# A nanobody against an Actinomycetota histidine phosphatase family protein

The target is a histidine phosphatase family protein from Actinomycetota: MLILVRHGRTGVNAGARLQGHMDAELDELGVEQARVTGEHLRARFPAARIITSPLVRAVDTAMSIGASAINDERFIELNYGDWDGLELSKVPRDEWQQWRRNPHFRPPGGETLVELDQRVRPALEELAEEARATDIIIVSHVSPIKSAVTWALGTGPESTWRMSLDRASICTIAIGPNGPALVSFNETGHLGHLRG

The starting nanobody, numbered sequentially along the chain, is: QVQLQESGGGLVQPGGSLRLSCAASGDIRRFSRMGWYRQSPGKQRELVATIRSSGIIQHVYSVKGRFTISRENAKNAWYLQMNSLKPEDTGVYYCHARDQRLRDSWGQGTQVTVSS

Structure prediction before any mutation:
């Protein structure tokens, strides 16, 4: 099974800033979210191997699950280019609307949602055969995890705007005879009062 | 520019203890994050423990309760106290620091061998 984990909360407390390749760290709540998520995943998937985005917020979340996480750059967050770190209110409204409508729209200096799929989906297909027999935990970010969900559903990147993923949430994808199937989406029950 | 130097590695019996030290050539208050990594033969370098400028500490699950990271700003140093050592803790230990501009500094590594 593929188990997709969004990293815990970072020091950006407004929640309205874009976090791309800037290497923001977990805050105190994020560390606690990572701890309880790690306990939950170790109990549920005791033999899983762990893959992580190279960004420290993902690495530190994976650290709470197990010691032997392997970095895979293909699961790094969307490159927001010049938008990285900006408050959403400072992104030009017309560019924001184009981005939501057009998966080929490129944030200046960044990557498109189509380009993100082109790195994430081949990585998932490489792992799919192993995931028939073993559990694989992937600690990543909103955009790569949504790409994995659309891959499992057989939809395009336009569907990502109809999805919400909470910090430290879990999605699960089974690999069956008919290909990938989304089993669960945005699980947060393990977080209890740490939701945020 | 900042140089990091590990010390305190060596050979130890299972169940024993070691204390690793990382000495920095400059003021460690400029770092946003300090840490320890290790690399076992034939494996990738893995994170062991971190301490943030805020004082937030994390240890990888496999060393929780056995290893403790700490720092001394006045000495421009941070430490890894390693207790209850196991053969699987054998490897080269690297200190690491990251500044607020996300630039990484690494030590040269110190060998830790836990021989049964």
């Amino acid at each position: 099974m593929l188990i997709l984990v969004r990293h815990g909360r970072t020091g950006v407390n407004a929640g309205a800033r874009l976090q791309g390749h800037m290497d923001a760290e977990l805050d105190e709540l994020g560390v606690e979210q990572a701890r309880v998520t790690g306990e939950h995943l170790r109990a549920r998937f005791p033999a899983a191997r762990i893959i992580t985005s190279p960004l420290v917020r993902a690495v530190d979340t994976a650290m709470s699950i197990g010691a032997s996480a392997i970095n895979d750059e293909r699961f790094i967050e969307l490159n927001y280019g010049d938008w990285d770190g900006l408050e959403l209110s400072k992104v030009p409204r017309d560019e924001w609307q184009q981005w939501r409508r057009n998966p080929h729209f490129r944030p200046p200096g960044g990557e498109t949602l189509v380009e993100l799929d082109q790195r994430v989906r081949p990585a998932l297909e490489e792992l799919a055969e192993e995931a028939r027999a073993t559990d694989i935990i992937i600690v990543s970010h909103v955009s790569p995890i949504k790409s994995a969900v659309t891959w499992a559903l057989g939809t395009g990147p336009e569907s990502t705007w109809r999805m919400s993923l909470d910090r430290a949430s879990i999605c699960t994808i089974a690999i069956g005879p008919n290909g990938p199937a989304l089993v669960s989406f945005n699980e947060t029950g393990h977080l209890g009062h740490l939701r945020g | 520019q900042v140089q990091l130097q590990e010390s305190g590695g060596g050979l130890v019996q299972p169940g024993g203890s070691l204390r690793l030290s990382c000495a920095a050539s400059g003021d460690i208050r400029r770092f946003s994050r300090m840490g320890w990594y290790r690399q076992s033969p034939g494996k990738q370098r893995e994170l062991v423990a971190t301490i943030r400028s805020s004082g937030i500490i994390q240890h990888v699950y496999s060393v929780k309760g056995r290893f403790t990271i700490s720092r001394e700003n006045a000495k421009n140093a941070w430490y890894l106290q390693m207790n209850s050592l196991k053969p699987e803790d054998t490897g080269v230990y690297y200190c690491h620091a990251r500044d607020q501009r996300l630039r990484d500094s690494w030590g040269q590594g110190t060998q830790v061998t836990v021989s049964s």

All structures and binding outcomes here are computed, and none has been checked by experiment.

Trial 1. Gln58→Leu, in CDR2, is predicted to weaken the interaction relative to the starting design, our first parent. The glutamine lies against the target's Val31 and Met63 and hydrogen-bonds to the backbone of its Asp60. Leucine might suit the two hydrophobic neighbours, but its side chain cannot make that bond, which may be why the variant has no reliable placement on the target.

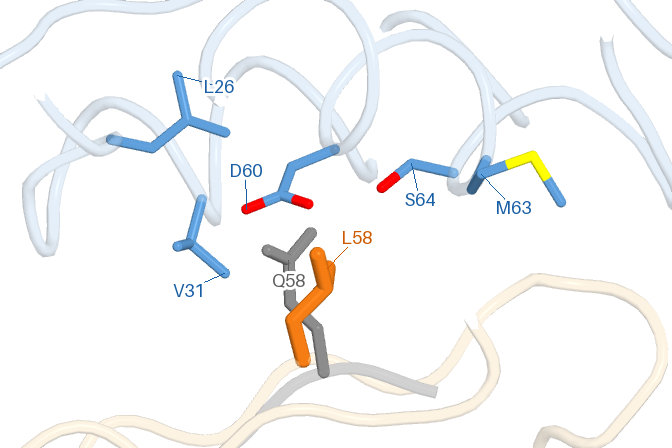
Gln58→Leu near the target's Val31, Asp60 and Met63, with the old side chain gray, the new one orange and target residues blue. Throughout, dashed lines are the polar contacts of just the one model drawn; some don't hold up in repeat predictions, and the text doesn't count them.

Trial 2. With Arg33→His in CDR1, the binder is expected to engage the target less readily than the parent. The arginine rests on the target's Glu25 and Val56 and forms a salt bridge with its Asp60. Histidine is shorter and mostly neutral, so it probably cannot sustain that bridge, and the binding mode becomes uncertain.

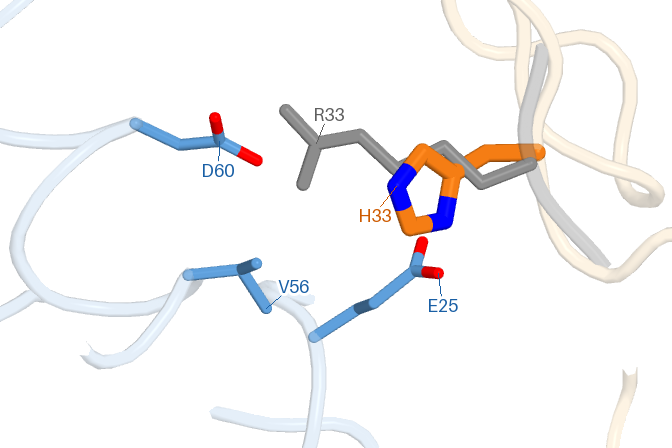
Arg33→His, overlaid on the parent's pose, with the target's Glu25, Val56 and Asp60.

Trial 3. Ile56→His, in CDR2, likely diminishes binding, according to the model. The isoleucine only grazes the target's Glu28 and Val31, yet the variant fails to settle convincingly. Such light contacts do little to explain the loss.

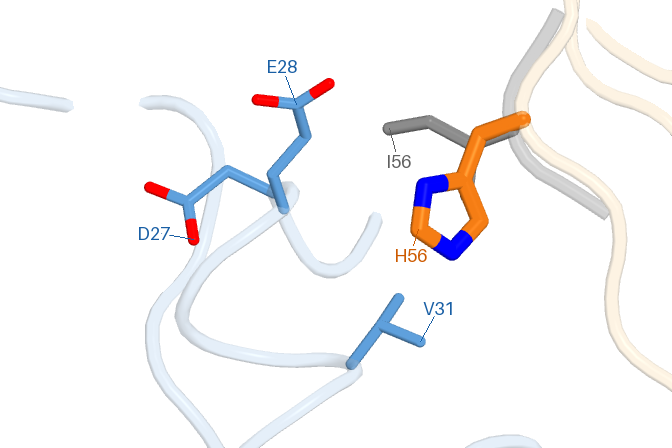
Ile56→His, overlaid on the parent's pose, with the target's Asp27, Glu28 and Val31.

Trial 4. For Arg98→Lys, in CDR3, the predicted consequence is a gain in complex formation. Lysine keeps the salt bridge that arginine made with Asp23, in a target loop. Elsewhere, the binder's Arg33 adds a salt bridge to the target's Glu25, and its Ile56 settles against the target's Val31. Perhaps the smaller charged group lets the neighbouring loops seat better. This variant becomes the parent.

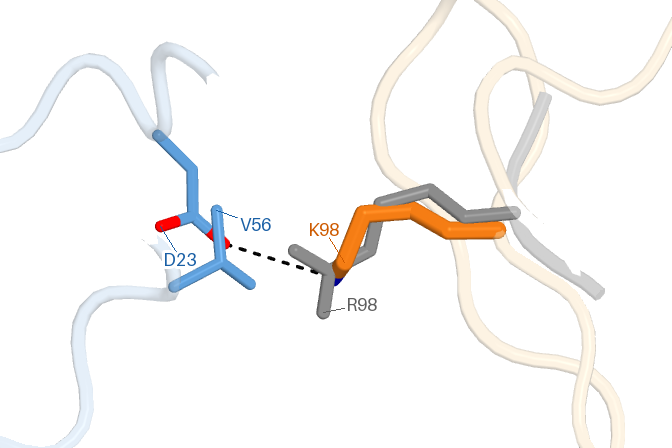
Arg98→Lys with the target's Asp23 and Val56.

Trial 5. When Gln58→Leu is made on the new parent, predicted affinity falls sharply. The glutamine now hydrogen-bonds to the target's Ser64 as well as the Asp60 backbone, while still touching Val31 and Met63. Leucine again yields no dependable complex, which suggests that this helical patch needs the polar amide as well as the packing.

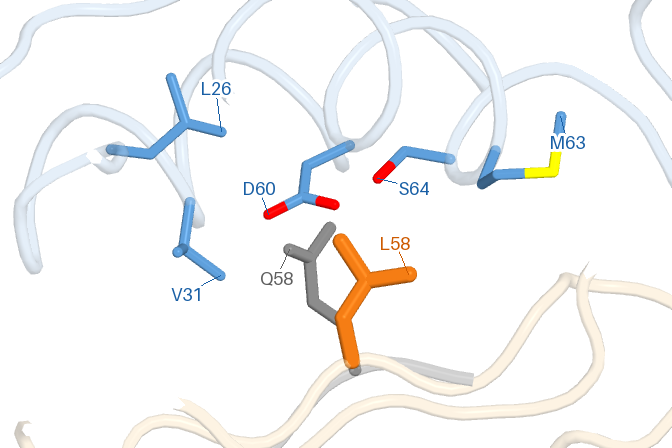
Gln58→Leu with the target's Val31, Asp60, Met63 and Ser64.

Trial 6. Consider Ser32→Asp, in CDR1: computed affinity is much lower than the parent's. The serine just brushes the target's Glu25. Aspartate would put a negative charge beside that carboxylate, and repulsion is a plausible reason the model can no longer place the binder with confidence.

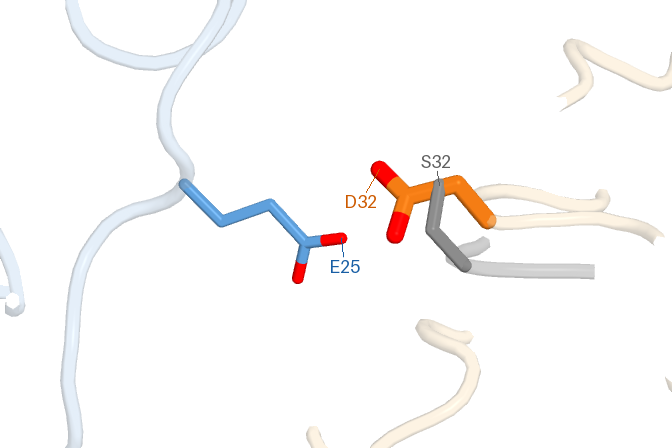
Ser32→Asp with the target's Glu25.

Trial 7. Ile56→Tyr is predicted to weaken the interaction greatly. In this parent the isoleucine sits against Glu28 and Val31 on a target helix, whereas the tyrosine variant has no trustworthy pose. Taken with histidine, this suggests that a compact aliphatic side chain fits here better than a ring.

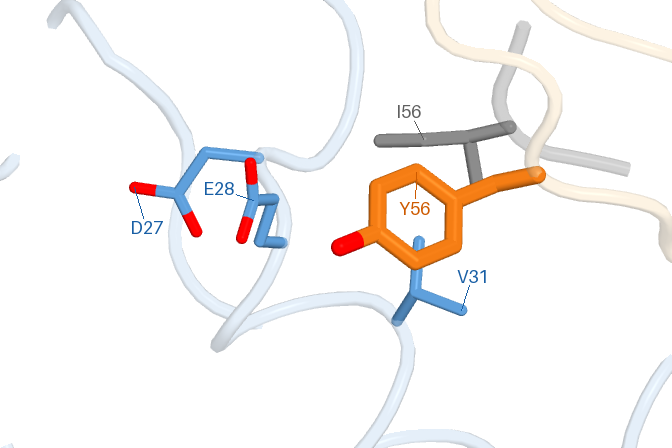
Ile56→Tyr with the target's Asp27, Glu28 and Val31.

Trial 8. Carrying both Lys98→Gln and Leu102→Lys in CDR3, the binder is expected to bind far less readily. Both original residues meet the target's Asp23, the lysine through a salt bridge and the leucine through packing. The pair effectively moves a positive charge from 98 to 102 and leaves the docking uncertain. Losing the bridge is a reasonable suspect, but the two effects cannot be separated.

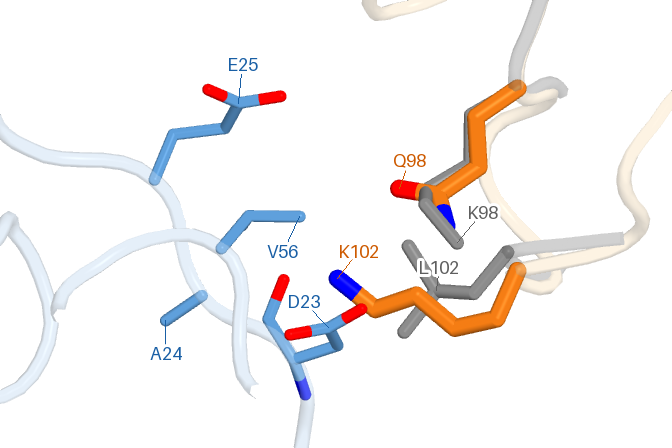
Lys98→Gln and Leu102→Lys, overlaid on the parent's pose, with the target's Asp23, Ala24, Glu25 and Val56.

Trial 9. The model says that Gln58→Phe with His59→Ser, both in CDR2, likely diminishes binding a great deal. Phenylalanine cannot supply the glutamine's hydrogen bonds to the target's Asp60 and Ser64, while the histidine had only marginal contact with its Met63. No clear binding mode emerges. That agrees with the leucine results at 58, although the serine may contribute too.

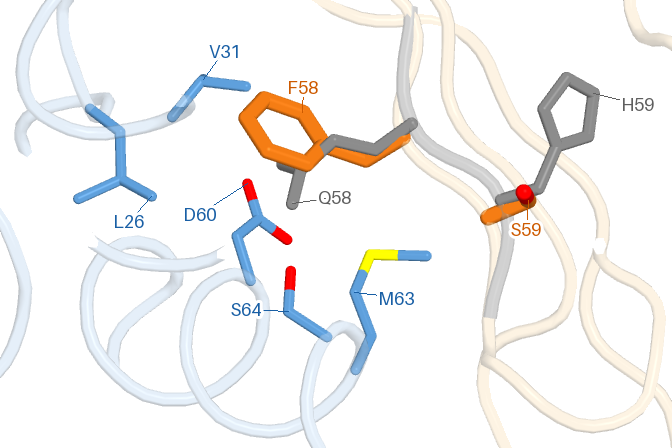
Gln58→Phe and His59→Ser, overlaid on the parent's pose, with the target's Val31, Asp60, Met63 and Ser64.

Trial 10. For Arg33→Lys, the computed result is a large loss in complex formation. The arginine bridges both Glu25 and Asp60 of the target and lies against its Val56. Lysine keeps the charge, yet its complex is poorly defined. With histidine also unfavorable, I infer that the reach and breadth of the guanidinium group matter, since it can readily serve two carboxylates at once.

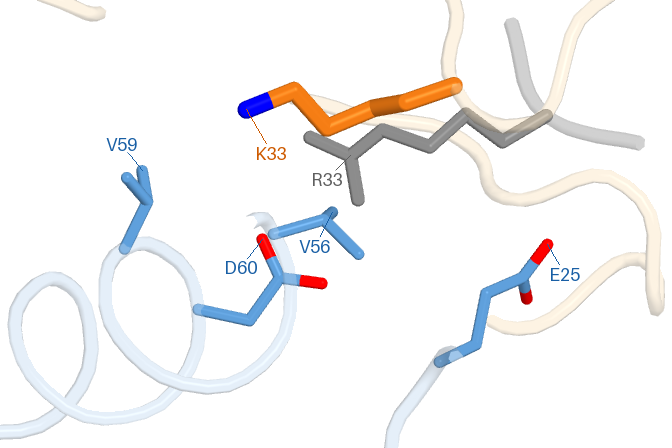
Arg33→Lys with the target's Glu25, Val56, Val59 and Asp60.

Trial 11. Gln100→Glu and Leu102→Gln, together in CDR3, bring a gain in predicted affinity. Position 100 has no persistent target contact before or after, and Gln102 rests against the target's Asp23 as leucine did. An amide may be a more comfortable neighbour for that carboxylate, but the contacts do not explain the gain, and neither replacement can be credited alone. Both are carried into the new parent.

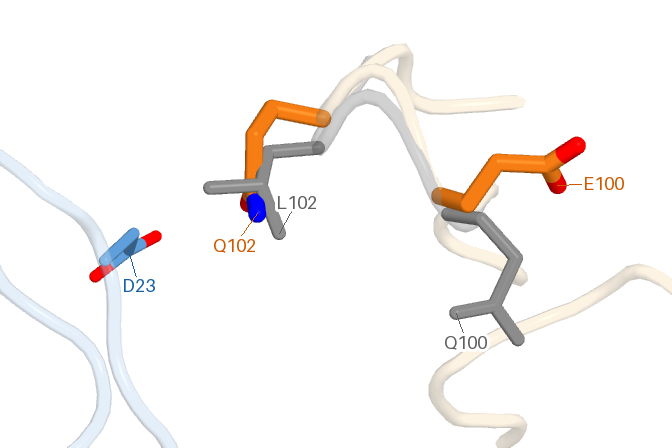
Gln100→Glu and Leu102→Gln with the target's Asp23.

Trial 12. Now take Glu100→Phe, which lowers modelled affinity substantially. The glutamate makes no lasting contact with the target, so no lost contact accounts for the variant's unreliable pose. Since glutamine and glutamate are both tolerated, a large hydrophobic ring may disturb the conformation of CDR3.

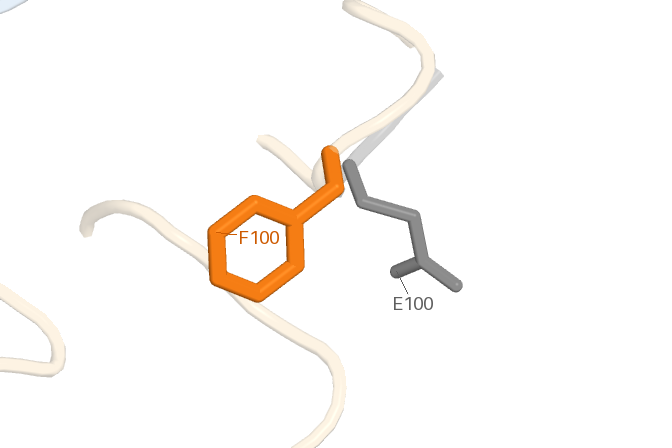
Glu100→Phe, overlaid on the parent's pose, with no target residue close enough to be drawn.

Trial 13. Lys98→Ile is predicted to weaken the interaction severely. Isoleucine cannot form the salt bridge to the target's Asp23, and the binder loses its well-defined position. This time 98 changes alone, strengthening the inference that it needs a positive charge, which both arginine and lysine provide.

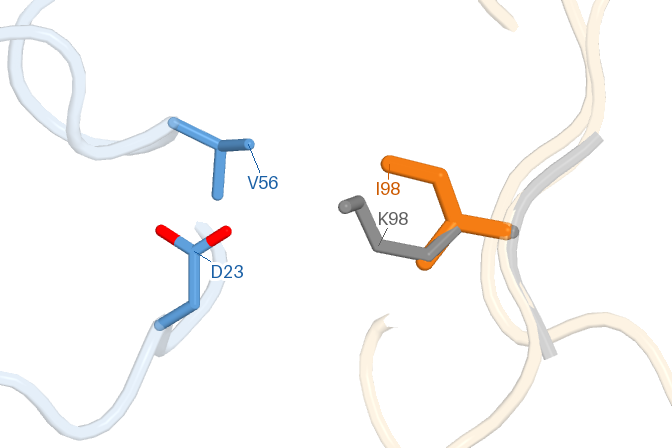
Lys98→Ile, overlaid on the parent's pose, with the target's Asp23 and Val56.

Trial 14. With Arg52→Gln in CDR2, the binder is expected to bind more readily. The arginine formed salt bridges with the target's Glu25 and Asp60. Glutamine gives those up, stays against Glu25 and hydrogen-bonds to the backbone of the target's Leu26. The binder's framework Glu46 gains a hydrogen bond to the target's Ser68, while its Gln58 loses packing on Asp60 and the bond to Ser64. Since the binder's Arg33 already serves both acids, a second arginine may have been redundant or crowded. This variant becomes the parent.

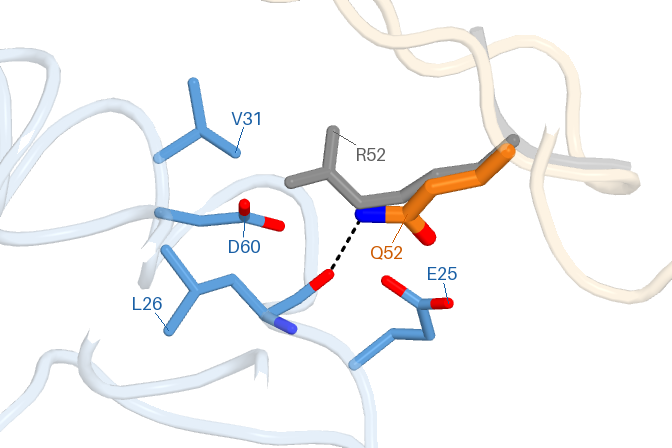
Arg52→Gln with the target's Glu25, Leu26, Val31 and Asp60.

Trial 15. Ser32→Gly with Gln52→Leu likely diminishes binding heavily, the model indicates. The serine hardly meets the target's Glu25, whereas the glutamine lies against it and bonds to the Leu26 backbone. Leucine cannot make that side-chain bond, and glycine may loosen CDR1. Either could explain why no convincing complex forms.

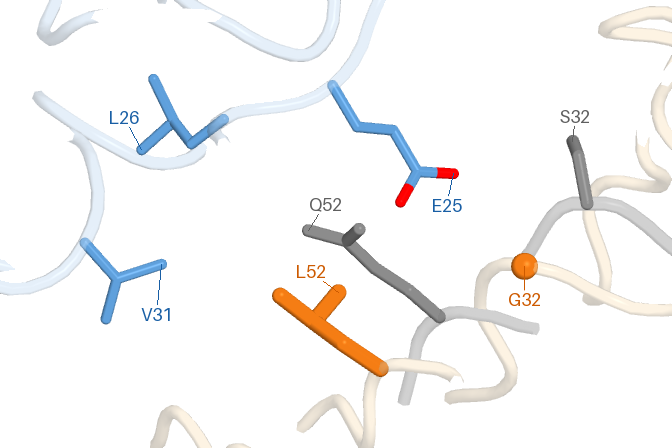
Ser32→Gly and Gln52→Leu with the target's Glu25, Leu26 and Val31.

The best design overall is that of trial 14, carrying Arg52→Gln, Arg98→Lys, Gln100→Glu and Leu102→Gln. It is predicted to bind far better than the start, with a confidently modelled interface. Its sequence is: QVQLQESGGGLVQPGGSLRLSCAASGDIRRFSRMGWYRQSPGKQRELVATIQSSGIIQHVYSVKGRFTISRENAKNAWYLQMNSLKPEDTGVYYCHAKDERQRDSWGQGTQVTVSS

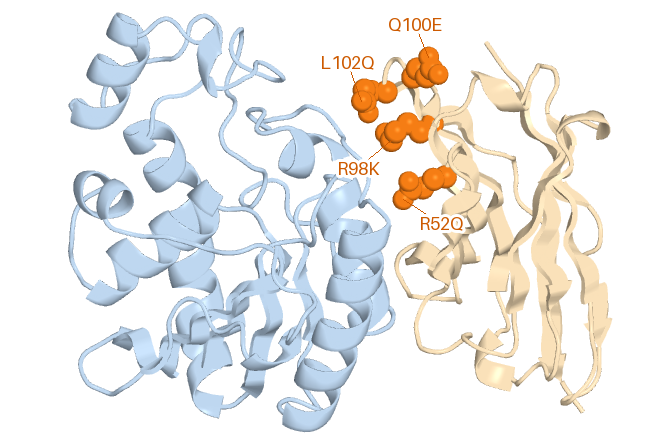
The final complex, with the target pale blue, the binder pale orange and the side chains that differ from the start as orange spheres.

For this target, the predictions favor precisely placed positive charges against the acidic patch: arginine at binder position 33 for the target's Glu25 and Asp60, and lysine at 98 for its Asp23. They favor glutamine at 52 and 58, bonding to the target backbone at Leu26 and Asp60 respectively, and isoleucine at 56, which ends up against the target's Asp27 and Glu28. Glu100 and Gln102 are favored as a pair.

The binder's framework supplies the rest, though it was never varied. Its Leu47 and Val60 cover the target's Val59, Met63 and Ala67, its Tyr61 lies against Arg42 and makes a backbone hydrogen bond with Met63, and its Glu46 bonds to Ser68.

The predictions argue against aspartate at binder position 32, histidine or lysine at 33, rings at 56, hydrophobic replacements at 58, loss of charge at 98 and phenylalanine at 100. More salt bridges are not automatically better: at 52, a neutral amide is favored over an arginine paired with the target's acids.